Client: The target is a C6 domain-containing protein: MSTLILLLSFLVYSVNTLPPKGCTSCLMVPVERHPHSGGFEVQKVIDAKGCFTQRLKCRGNKPNADTFVQFNQGSSGFLAHGEQEVKLECTNDGQWQFAHSGSESITVESMACLST

The starting nanobody, numbered sequentially, is: EVQLVESGGGLVQPGRSLTLSCAASGFPFSNAVMGWYRQAPGKQRELVALIDGSLTRYADSVKGRFTISRDNAKNSIYLQMNSLRPEDTALYYCAKLDTKPIGNSYMFKNYWGQGTQVTVSS

Consultant: All structures and binding effects here are computed predictions, not measurements.

Client: Tell me whether changing the binder's Arg57 to Leu and Ile102 to Tyr affects binding.

Consultant: It seems to: predicted binding improves, and both carry forward. In CDR2, position 57 trades a salt bridge with target Asp66 and contact with Leu79 for packing against Thr116. In CDR3, Tyr102 keeps target Phe78 and meets Phe98 instead of His100. That aromatic patch may suit a ring, but either substitution could be responsible.

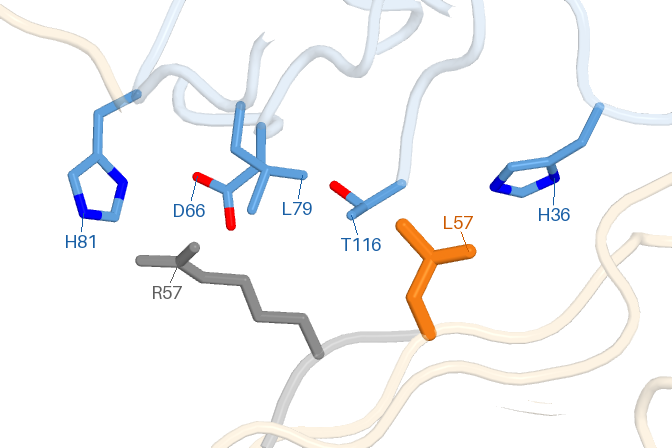
Arg57 to Leu near target Asp66, Leu79 and Thr116, with the old side chain gray, the new orange and target residues blue. Here and below, any dashes link polar atoms that lie close in one sampled model; the text follows the consensus of the predictions, so the two can differ.

Client: True or false: Leu97 to Val with Met107 to Asn strengthens binding.

Consultant: False; predicted binding gets far weaker, with no reliable placement of the binder. In the running best, Leu97 rests against target Phe68, and Met107 against target Phe78 and Ile106. Shortening one and making the other polar probably undermines this hydrophobic packing.

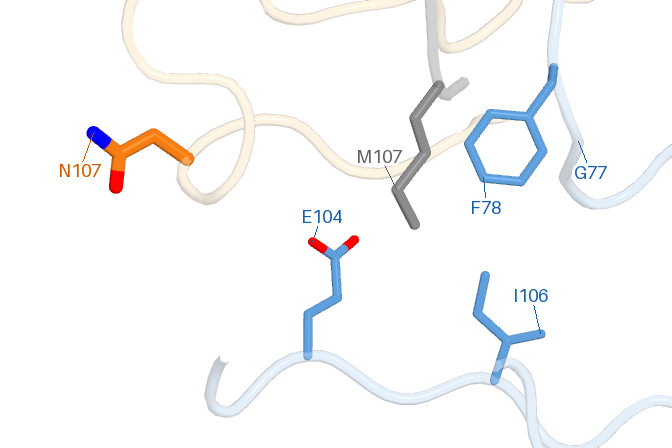
Met107 to Asn, overlaid on the earlier pose, near target Phe78 and Ile106.

Client: Does Leu50 to Trp leave binding unchanged?

Consultant: No, computed binding goes down. Both side chains contact target Phe68, but binder Asp60 loses its packing with target His36. The bulky indole may shift the binder without gaining a new partner itself.

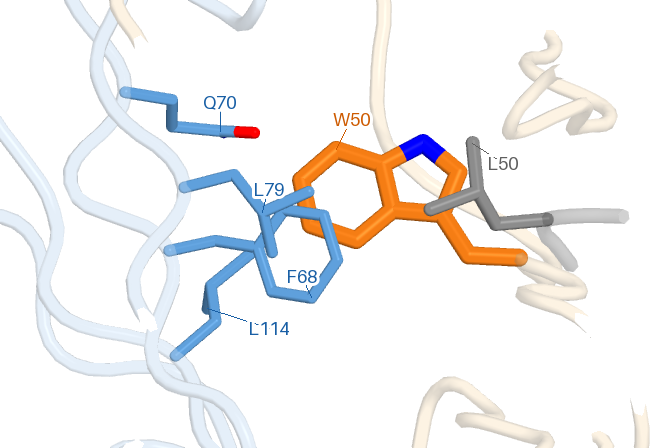
Leu50 to Trp near target Phe68 and Leu79.

Client: How does Ala59 to His with Tyr106 to Met look for binding?

Consultant: Unremarkable, with predicted binding about the same, so neither stays. His59 makes fuller contact with target His36. Met106 keeps the backbone hydrogen bond to target Leu79 and adds packing there. A bond between backbones plausibly tolerates different side chains.

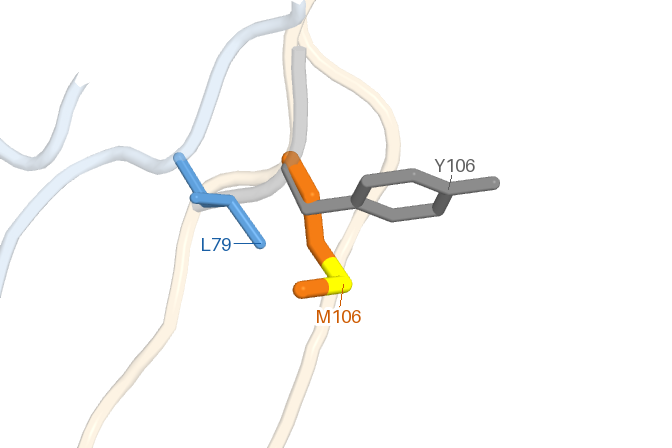
Tyr106 to Met beside target Leu79.

Client: How does the candidate with Asn104 to Phe and Lys109 to Asn stack up against the running best?

Consultant: Far behind in the predictions, with no dependable bound arrangement. The original Asn104 only grazes target Ala80 and His81, as Lys109 does target Ser75, Ser76 and Ile106. Such light contacts don't explain the loss.

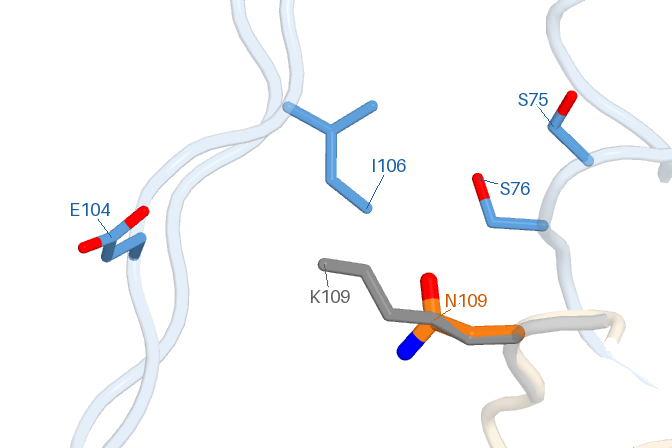
Lys109 to Asn near target Ser76, Glu104 and Ile106.

Client: Tell me whether Tyr102 to Leu affects binding.

Consultant: It seems to: modelled binding weakens. Leucine touches target Phe78 and His100, as the starting isoleucine does, but loses Phe98. This suggests that an aromatic ring spans the two phenylalanines better than an aliphatic chain.

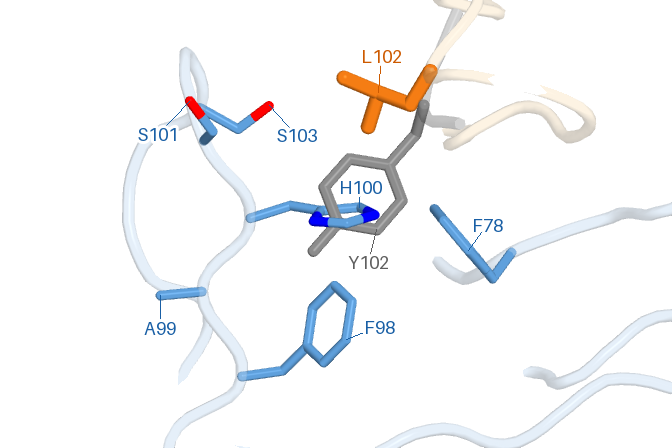
Tyr102 to Leu near target Phe78, Phe98 and His100.

Client: True or false: Leu50 to Ile with Phe108 to Asn strengthens binding.

Consultant: False; expected binding is much weaker, and no convincing complex emerges. Binder Leu50 normally touches target Phe68, while binder Phe108 lies across target Phe68, Ser76, Gly77 and Phe78, pairing backbones with Gly77. Small, polar asparagine probably cannot cover that surface, though Ile50 may contribute.

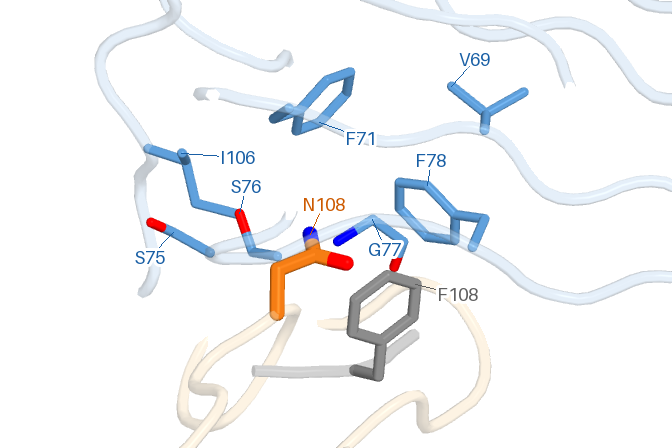
Phe108 to Asn, overlaid on the earlier pose, near target Ser76, Gly77 and Phe78.

Client: Does Asp52 to Tyr leave binding unchanged?

Consultant: No, predicted binding goes up, and Tyr52 joins the running best. Aspartate at this CDR2 position has no consistent partner, whereas tyrosine hydrogen-bonds to target Asp66. Its longer reach likely helps, as may removing a negative charge near an acidic residue.

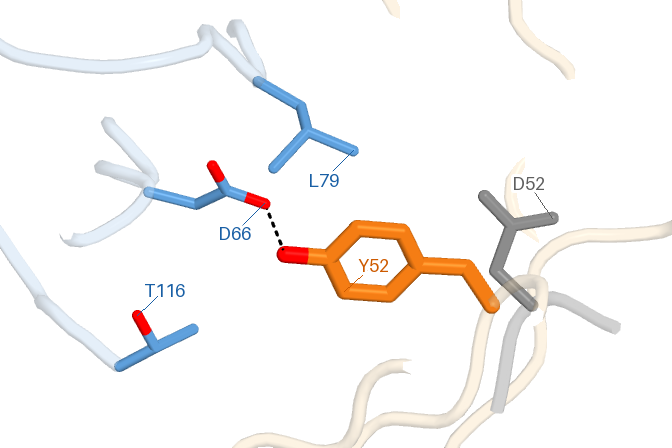
Asp52 to Tyr near target Asp66 and Leu79.

Client: How does Lys109 to Tyr look for binding?

Consultant: Poor; computed binding deteriorates. Lysine only brushes target Ser75 and Ser76, while tyrosine lies against Ser76 and Ile106 and hydrogen-bonds to Glu104. These richer contacts don't account for the decline.

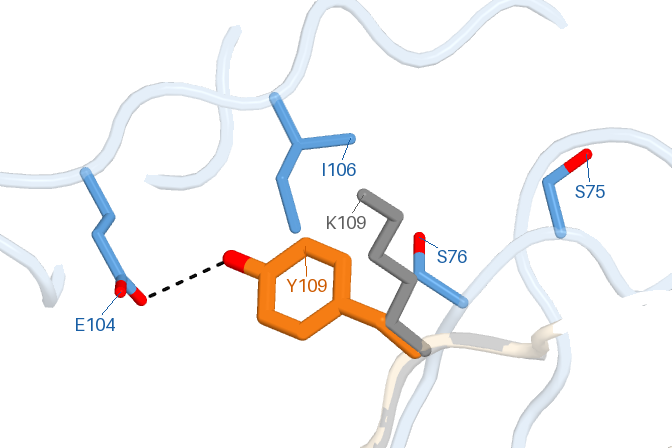
Lys109 to Tyr near target Ser76, Glu104 and Ile106.

Client: How does the Met107 to Leu candidate compare with the running best?

Consultant: Behind it on predicted binding. Both residues contact target Phe78 and His100, so the partners offer no explanation. Perhaps flexible, unbranched methionine fits against those rings more comfortably.

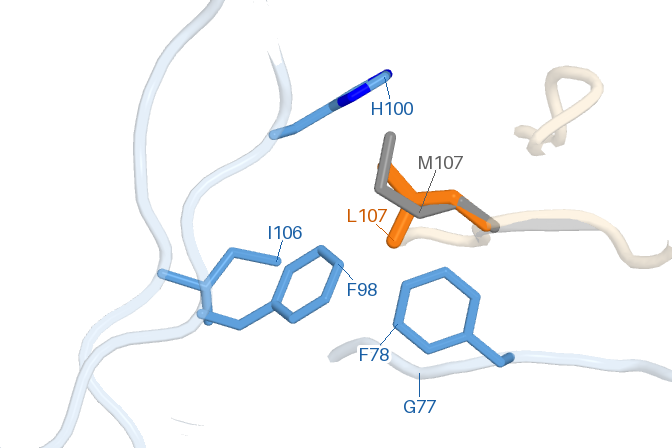
Met107 to Leu near target Phe78 and His100.

Client: Tell me whether Ser105 to Phe affects binding.

Consultant: It seems to: modelled binding weakens sharply. Serine sits against target Ala80; phenylalanine keeps that contact and reaches Gln84. Despite the added contact, a large ring may be hard to accommodate in this stretch of CDR3.

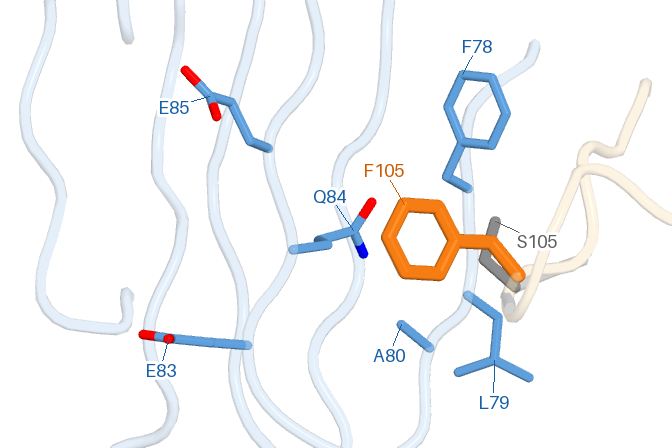
Ser105 to Phe near target Ala80 and Gln84.

Client: True or false: Leu57 to Phe strengthens binding.

Consultant: False; binding is predicted to weaken. Leucine now nestles against target Phe68, Ser115 and Thr116, but phenylalanine retains only Thr116. The flat, rigid ring seems a poorer match for this space.

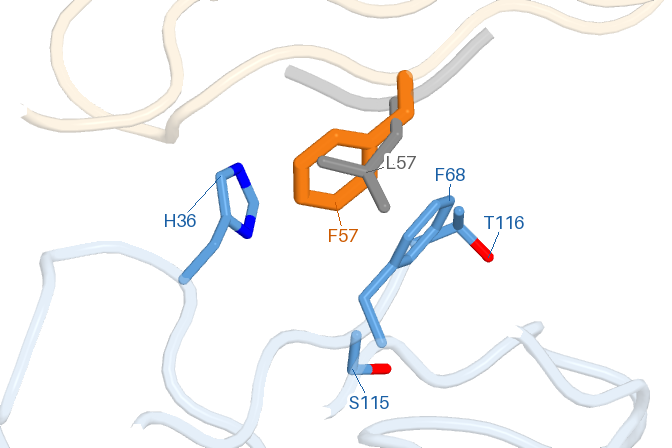
Leu57 to Phe near target Phe68, Ser115 and Thr116.

Client: Does Asn110 to Thr leave binding unchanged?

Consultant: No, computed binding rises, so Thr110 is kept. It preserves the hydrogen bonds to the backbone of target Gly74 and Ser75, adding another bond and packing at Ser75. Threonine's hydroxyl and methyl sit close to its own backbone, which may suit such closely paired chains.

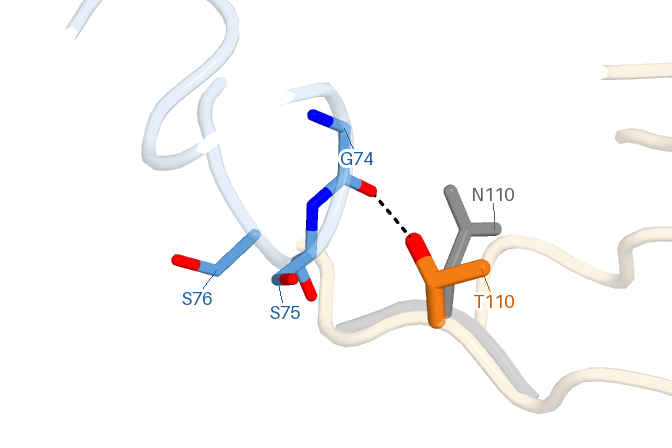
Asn110 to Thr near target Gly74 and Ser75.

Client: How does Leu57 to Ile with Lys109 to Tyr look for binding?

Consultant: Promising: predicted binding improves, and both carry forward. Leu57 at this stage contacts target Leu114, Ser115 and Thr116; isoleucine holds those and regains Phe68. Tyr109 replaces lysine's current salt bridge to target Glu104 with a hydrogen bond, and lies against Ser76, Glu104 and Ile106. Since Tyr109 alone fares worse, Ile57 may drive the gain, or tyrosine may work better beside the new Thr110. No candidate separates these possibilities.

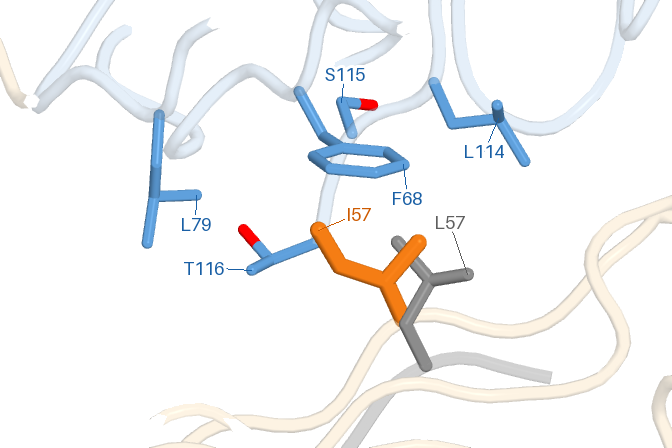
Leu57 to Ile near target Phe68, Leu114 and Thr116.

Client: How does Phe108 to Gln with Thr110 to Asp stack up against the running best?

Consultant: Far behind on expected binding, with the binder's placement uncertain. Glutamine removes the ring that meets target Phe68 and Phe78, and aspartate puts a negative charge where threonine bonds to the backbone of Gly74 and Ser75. Either could disrupt the pairing of CDR3 with the target strand.

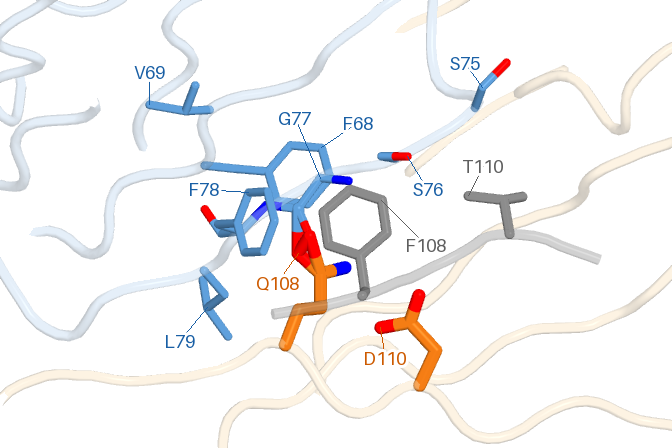
Phe108 to Gln and Thr110 to Asp near target Phe68, Ser75 and Phe78.

Client: Tell me whether Ala59 to Arg affects binding.

Consultant: It doesn't appear to in the predictions, so alanine stays. Alanine skims target His34 and Leu114, while arginine leans on His34 and forms a salt bridge with Glu32. Binder Asp60 and Lys63 lose hydrogen bonds to target His36, possibly cancelling the benefit.

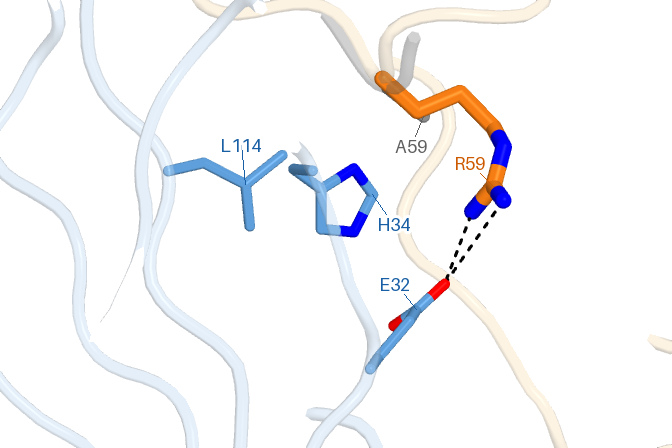
Ala59 to Arg near target Glu32 and His34.

Client: Which design ranks best overall?

Consultant: The one carrying Tyr52, Ile57, Tyr102, Tyr109 and Thr110, which has a confidently modelled interface and is predicted to bind far better than the start.

Its sequence is: EVQLVESGGGLVQPGRSLTLSCAASGFPFSNAVMGWYRQAPGKQRELVALIYGSLTIYADSVKGRFTISRDNAKNSIYLQMNSLRPEDTALYYCAKLDTKPYGNSYMFYTYWGQGTQVTVSS

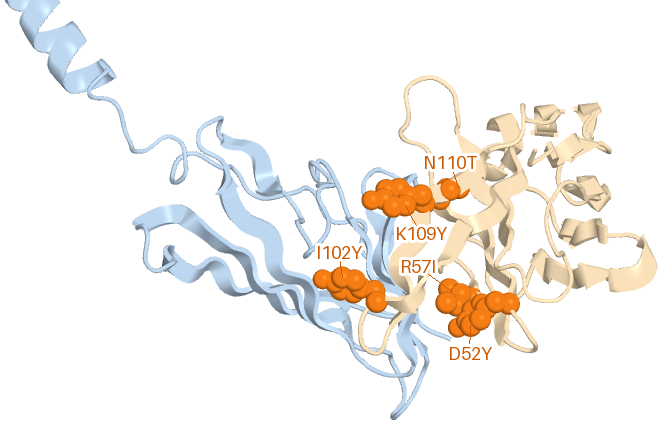
The final complex, with the target pale blue, the binder pale orange and substituted side chains as orange spheres.

Client: What does this target want from a binder?

Consultant: The predictions favor a CDR3 that pairs with the target strand from Ser75 to Leu79, through the backbone of binder positions 106, 108 and 110. Compact, polar Thr110 suits that pairing. Binder Phe108, Tyr102 and flexible Met107 cover the target's aromatic surface of Phe68, Phe78, Phe98 and His100.

They also favor medium-sized aliphatic residues at binder positions 50, 57 and 97 around target Phe68, and a long hydrogen-bond donor at 52 for target Asp66. Binder position 59 tolerates the larger residues tried, while Tyr109 is supported only in combination.

They argue against bulky rings at binder positions 50, 57 and especially 105, and against leucine at 102 or 107. Polar replacements at 107 and 108 also look risky, though that evidence comes only from paired substitutions.